The target was the archaeal large ribosomal subunit protein eL18: MTKRTGPTNESTKQIIVSLYHASEKNKVKLWRDIAERLQKSSRIIPSVNLSKIEKYAKNETETIIIPGKLLGDGLITKKITVSSLKASKAAIKKLTACGGKYITLEELIKTNPKGKTTRIMA

The starting binder was a nanobody: QVQLVESGGGLVQVGGSLRLSCVVSGSDIRFYTTGWYRQAPGKRREMVADITGADITDYAGSVKGRFTISRDNAKKTSYLQMNNVKPEDTGVYYCRLFYRDSYWGQGTQVTVSS

Co-folded model of the target and the binder:
Amino acid sequence: MTKRTGPTNESTKQIIVSLYHASEKNKVKLWRDIAERLQKSSRIIPSVNLSKIEKYAKNETETIIIPGKLLGDGLITKKITVSSLKASKAAIKKLTACGGKYITLEELIKTNPKGKTTRIMA
Amino acid sequence: QVQLVESGGGLVQVGGSLRLSCVVSGSDIRFYTTGWYRQAPGKRREMVADITGADITDYAGSVKGRFTISRDNAKKTSYLQMNNVKPEDTGVYYCRLFYRDSYWGQGTQVTVSS
């Protein structure tokens, strides 16, 4: 076999399983959309810096979902909740320092199973 | 080929116990949600229980506290422990393996007699 089209590490595969399960259980296509994005990009995971969130976040009530990595470059002043597959320590520090919040995808599914007031940013 | 074979069904008295098994061949069950569904005559197939690769369990309200789903990854086997069975638990029980697509077993009959 000479090609791979999905993630190879076990922790990422388990998150994808959890997302498909949540989508079916809660009748929410959001989780399936995230699962499909993570599955397609196992070798080229999207990255989003704090500067992009600062620039494009519409309000402070939405939870921003990144189907990839949250990186810490740039300024963040908005108090925004961010969820992603992975995040740098610097990103989490900057986000929480300004009153924002970082949560894992698993935490997001548990606390907001219907996916209300969320937006995917890639 | 992914194949699922259920076993352990049969006749059980009200209040009794039964353990269903589902052996999976052709796949690594760690990366699937494994589940049990049942169908009574003239009714739709309904979810009974499932368990994810991260051991997150979910149960139908009608079986919560009486049934337990588990799995053994080394044996590629899913289990449904049915305790304190009731007449409404009668039906054909199907094993399901789910990631993006579903694989289903042939079903095993459970009959609860009064």

The site was a helical face of eL18. The nanobody's CDR1 lay against target Glu10, Lys13 and Gln14, its CDR2 reached Gln14, His21 and Lys25, and its CDR3 covered Ile16, Val17, Tyr20, Glu24 and Gln39. Numbering runs sequentially along each chain, without an antibody scheme. The structures and the effect of every swap were inferred by computation, and nothing was measured.

The first candidate carried Phe98Asn and Arg100Met in CDR3, where both old residues rested on target Tyr20 and Phe98 also met Glu24. It was predicted to be a severely compromised binder. No reliable pose emerged, so contacts could not explain the loss, and the starting design remained the current lead.

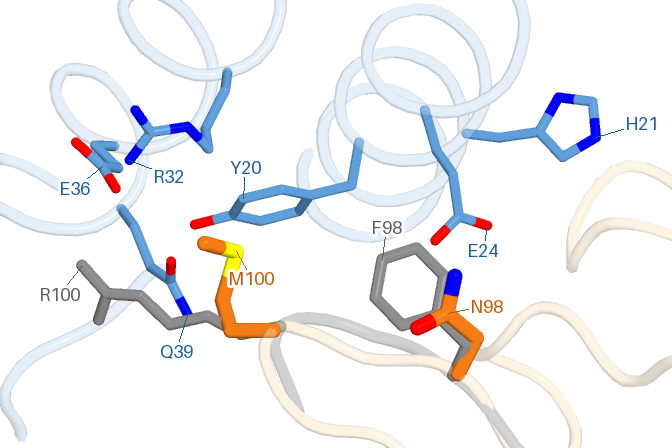
Phe98Asn and Arg100Met laid onto the earlier pose near target Tyr20 and Glu24, with old side chains gray, new ones orange and target residues blue. Dashes in these pictures mark polar contacts in a single prediction; the discussion ignores those that don't recur across predictions.

Phe31Leu and Tyr99His replaced a CDR1 ring lying on target Glu10, Lys13 and Gln14 and a CDR3 ring lying on Ile16, Val17 and Gln39. In silico, affinity hardly changed, and the pair was not kept. Leu31 only grazed Lys13 and Val17, while His99 settled on Tyr20 and binder Phe98 shifted from Tyr20 to His21, a rearrangement that may have offset the lost packing.

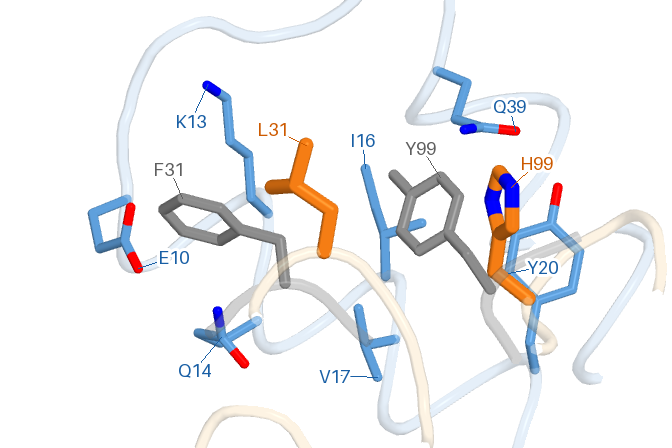
Phe31Leu and Tyr99His with target Lys13, Val17 and Tyr20.

Asp58Asn removed a CDR2 charge paired with target Lys25, and Phe98Arg replaced the ring on Tyr20 and Glu24. Owing to these swaps, the modelled complex weakened sharply. The binder could not be placed with confidence, and neither swap could be blamed alone.

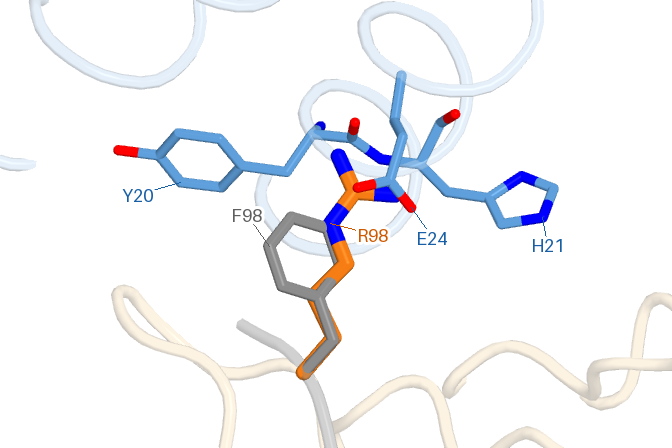
Phe98Arg laid onto the earlier pose beside target Tyr20, His21 and Glu24.

Next came Ala54Ser, at a CDR2 residue whose backbone hydrogen-bonded to target Gln14, and Arg100His, at the arginine on Tyr20. The candidate behaved as a much poorer binder in the prediction, with a pose too uncertain to suggest why.

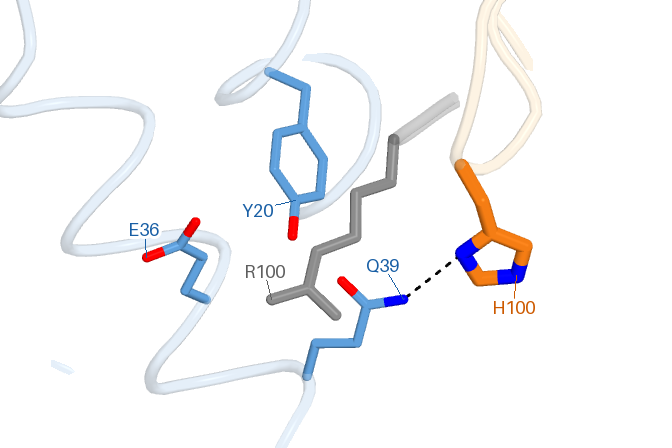
Arg100His with target Tyr20, Glu36 and Gln39.

Thr52Trp changed a small CDR2 residue that sat against target His21. The computed affinity rose greatly, and this candidate became the current lead. Trp52 covered Ser18 as well as His21. The broad indole probably buried more of the helix than threonine could, outweighing the loss of binder Ala54's bond to Gln14 and of Asp58's packing on Lys25, although that salt bridge survived.

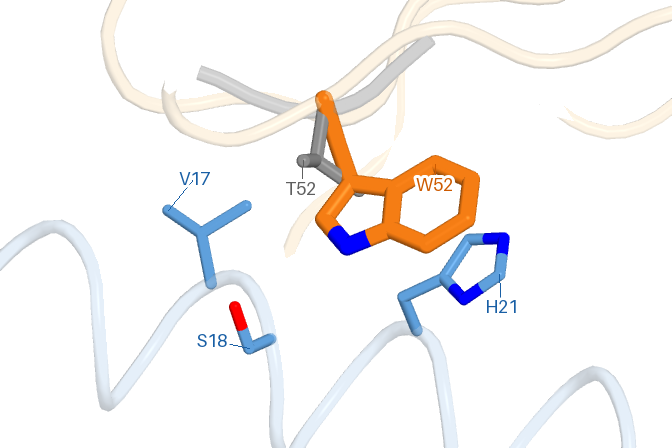
Thr52Trp with target Val17, Ser18 and His21.

On that background, Phe31Val replaced the ring over target Glu10, Lys13 and Gln14. Tyr99Phe accompanied it, at a tyrosine that now touched Ile16, Val17 and Tyr20 and hydrogen-bonded to Gln39. With both swaps, the predicted complex weakened greatly. Val31 merely brushed Lys13 and Val17, Phe99 kept only Tyr20, and binder Arg30 lost its backbone bond to Gln14. Both loops seemed to have loosened.

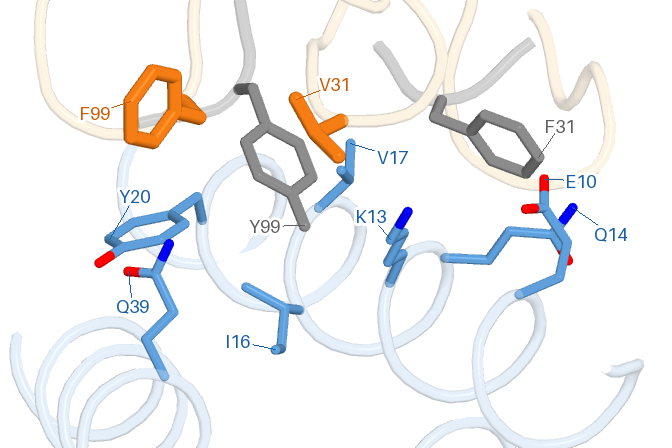
Phe31Val and Tyr99Phe with target Lys13, Gln14, Val17, Tyr20 and Gln39.

Asp50Leu and Arg96Lys altered two polar contacts, a CDR2 hydrogen bond to target His21 and a CDR3 salt bridge to Glu24. This candidate was modelled as a far weaker binder and had no dependable pose. Leucine's side chain cannot hydrogen-bond and lysine meets a carboxylate differently from arginine, so either could have contributed.

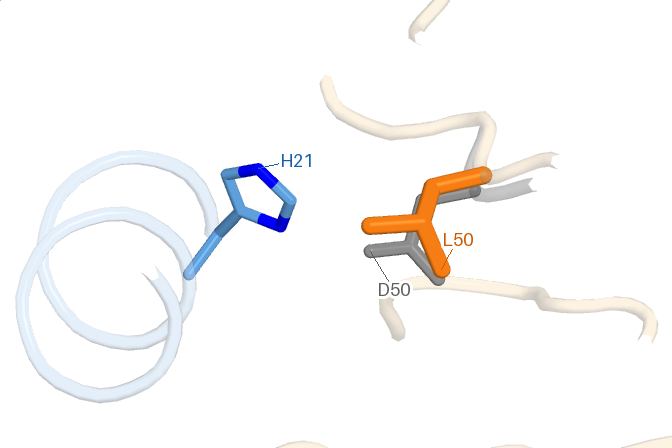
Asp50Leu beside target His21.

Arg30Asn changed the CDR1 residue that paired with target Glu10 and bonded through its backbone to Gln14, while Arg100Tyr changed one that hydrogen-bonded to Tyr20 and Gln39. In silico, the pair lowered affinity. Tyr100 lay against Tyr20, Arg32 and Glu36, but Asn30 scarcely reached Glu10. The added packing apparently did not repay the lost polar contacts.

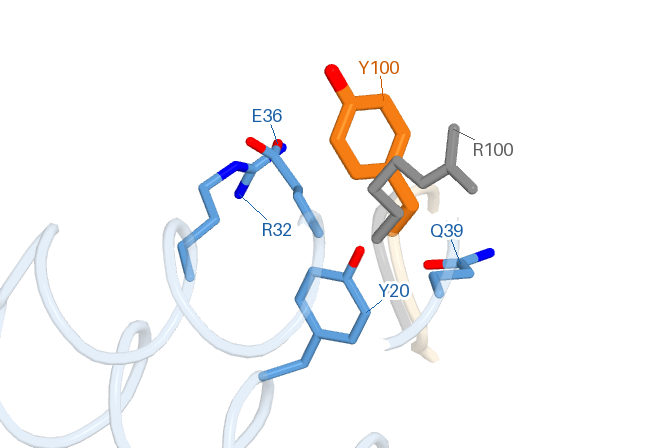
Arg100Tyr with target Tyr20, Arg32, Glu36 and Gln39.

Thr57Ile involved a CDR2 residue with no persistent target contact. The modelled complex held about as before, and the swap was not carried forward. Isoleucine found no lasting partner either, which likely explained the indifference.

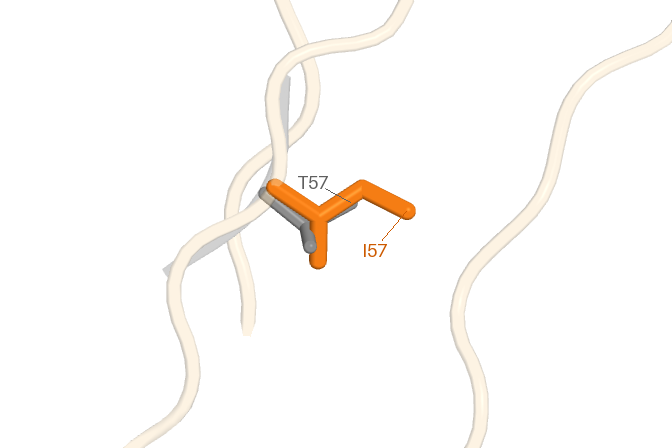
Thr57Ile, with no target residue near enough to draw.

Phe98Asn returned, this time with Arg100Ala. In the current lead, Phe98 leaned on target Glu24, and Arg100 bonded to Tyr20 and Gln39. The candidate was predicted to bind about equally well and was not adopted. Asn98 hydrogen-bonded to Glu24, and Ala100 touched Tyr20 while its backbone bonded to Arg32. These contacts may have balanced the loss of hydrogen bonds from binder Asp50 and Tyr99 and of Trp52's packing on Ser18. Neither Phe98 nor Arg100 seemed indispensable in this background.

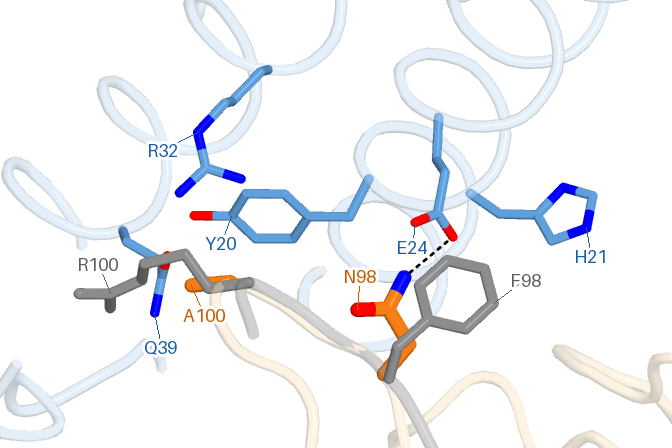
Phe98Asn and Arg100Ala with target Tyr20, Glu24 and Arg32.

Phe31Leu was then tried alone, replacing the ring on target Glu10, Lys13 and Gln14. The expected affinity fell. Leucine retained only Lys13, suggesting that a flat ring spanned the aliphatic stems of these polar residues better. Its earlier tolerance may have depended on Tyr99His or on the Thr52 background.

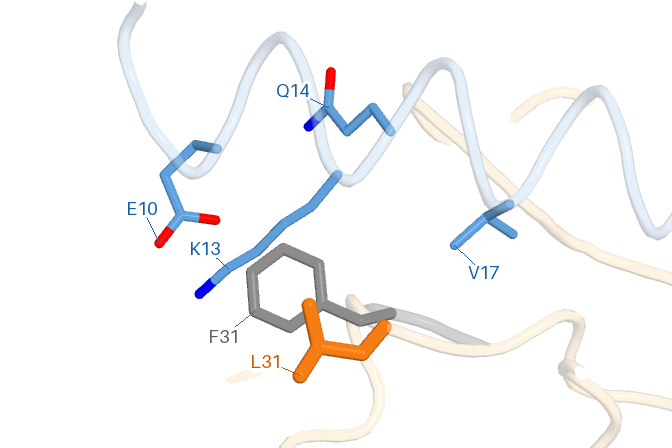
Phe31Leu with target Glu10, Lys13, Gln14 and Val17.

Asp58Gln neutralized the partner of target Lys25, and Tyr99Leu replaced the ring on Ile16, Val17, Tyr20 and Gln39. Together they weakened the computed complex drastically, leaving no trustworthy pose. Losing the salt bridge was a plausible cause, though it was not isolated.

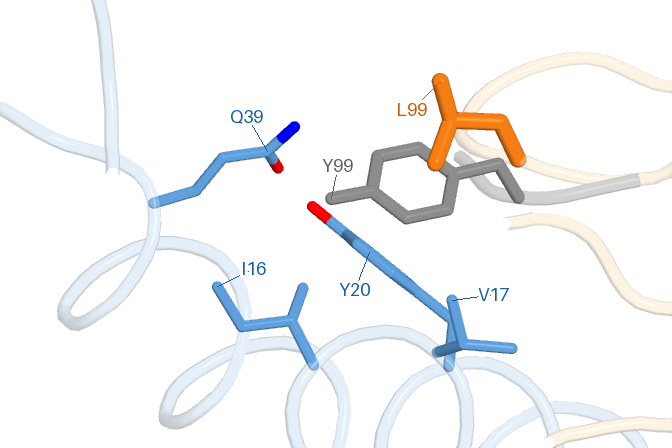
Tyr99Leu laid onto the earlier pose among target Ile16, Val17, Tyr20 and Gln39.

Gly53His added a side chain where CDR2 just skimmed target Gln14 and Val17. The candidate behaved as a poorer binder in the prediction. His53 did pack against Gln14, so the contacts did not explain the decline; perhaps the loop needed glycine's flexibility or small size.

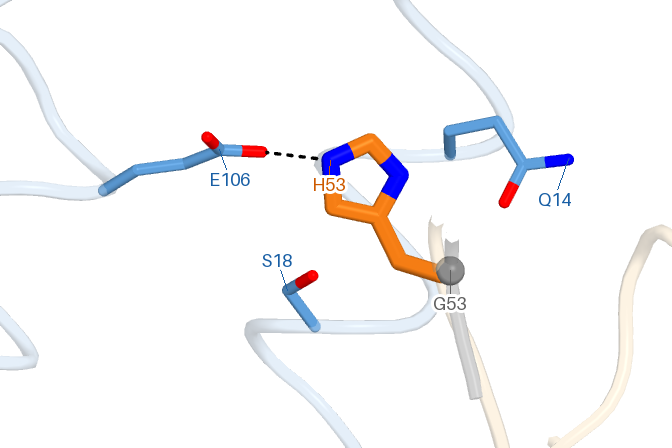
Gly53His with target Gln14, Ser18 and Glu106.

Asp58Tyr and Arg100Ser changed the residue bridging to target Lys25 and the one bonding to Tyr20 and Gln39. In silico, affinity dropped steeply, and the binder's position was unresolved. This was the third large loss involving Asp58, which pointed to its charge, although a second swap was present each time.

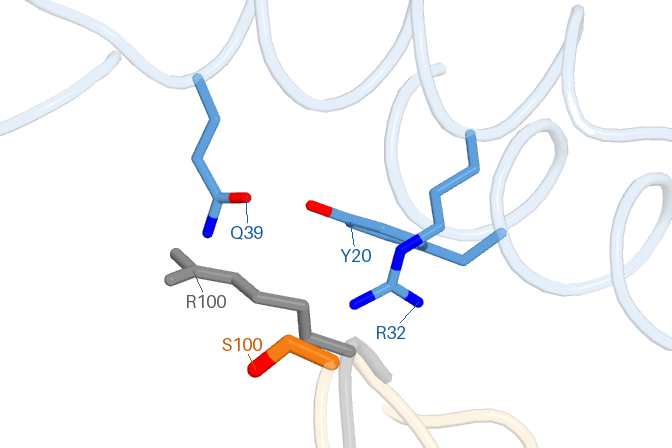
Arg100Ser laid onto the earlier pose near target Tyr20, Arg32 and Gln39.

Phe31Ile put a branched side chain in place of the ring against target Glu10, Lys13 and Gln14. Owing to this swap, the predicted complex weakened. Ile31 made only glancing contact with Val17, and binder Arg30 lost its salt bridge to Glu10, so the ring may also have helped position its neighbor.

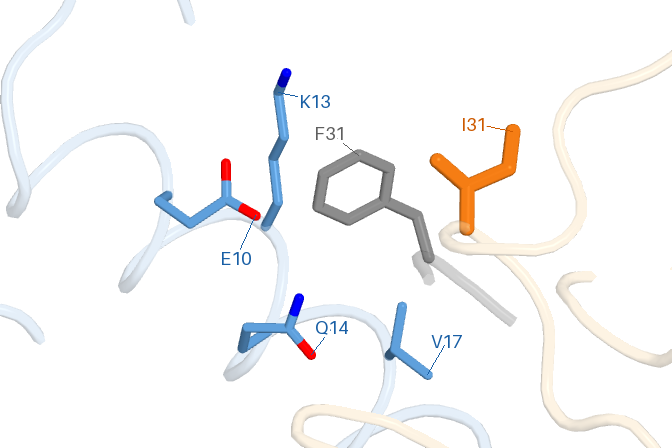
Phe31Ile with target Glu10, Lys13, Gln14 and Val17.

Ile56Asn changed a CDR2 residue with no stable target contact, and Tyr99Gly removed the side chain that lay on Ile16, Val17 and Tyr20 and bonded to Gln39. The candidate was predicted to be an improved binder and became the current lead. Asn56 still had no steady partner, Gly99 only grazed Tyr20 and Arg32, and binder Phe31 lost its contact with Gln14. These changes did not explain the gain. Glycine may have let CDR3 settle more comfortably, but neither swap was tested alone.

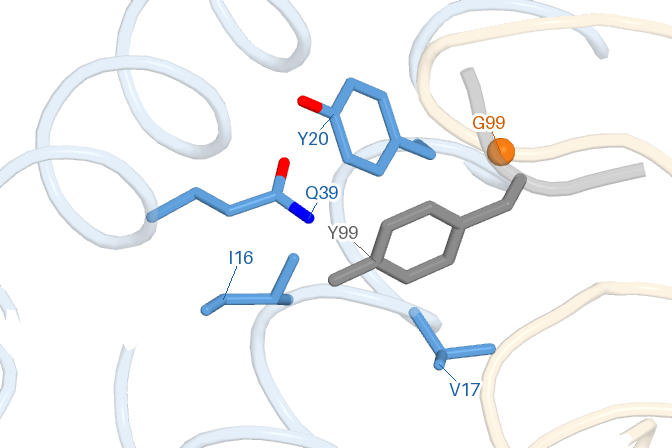
Tyr99Gly with target Ile16, Val17, Tyr20 and Gln39.

The best design overall carried Thr52Trp, Ile56Asn and Tyr99Gly: QVQLVESGGGLVQVGGSLRLSCVVSGSDIRFYTTGWYRQAPGKRREMVADIWGADNTDYAGSVKGRFTISRDNAKKTSYLQMNNVKPEDTGVYYCRLFGRDSYWGQGTQVTVSS

It was predicted to bind far better than the starting nanobody, with moderate confidence in the modelled interface.

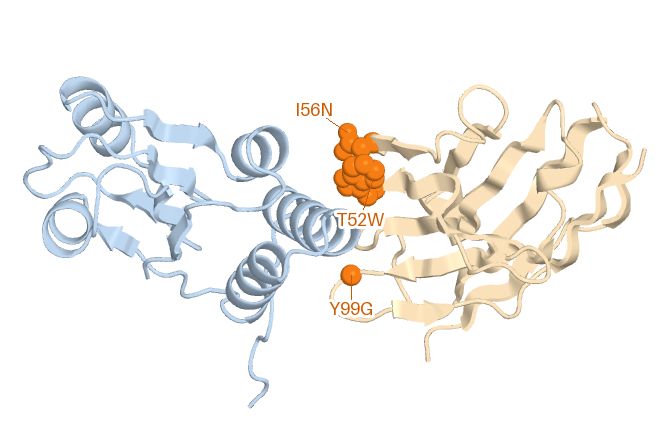
The final complex, with the target pale blue, the binder pale orange and side chains that differ from the start as orange spheres.

Against this face of eL18, the predictions most clearly favored a large aromatic at binder position 52, where tryptophan ended up covering target Val17, Ser18 and His21. Binder Thr33, Asp50 and Phe98 also gathered around His21. The predictions preferred phenylalanine at 31, over target Glu10 and Lys13, and glycine to histidine at 53. They also favored designs that kept complementary charges along the helix, with binder Arg30, Arg96 and Asp58 facing target Glu10, Glu24 and Lys25 respectively, though none of these was swapped alone.

CDR3 positions 98 to 100 depended more on context. Glycine at 99 was favored alongside Asn56, and Asn98 with Ala100 was tolerated, but every other pair involving 98 or 100 lost ground. Binder Arg100 stayed on target Tyr20 despite the like charges of Arg32 and Lys40 nearby. On these predictions, the changes to avoid were aliphatic replacements for Phe31, bulk at 53, and combinations that disturbed the salt bridges.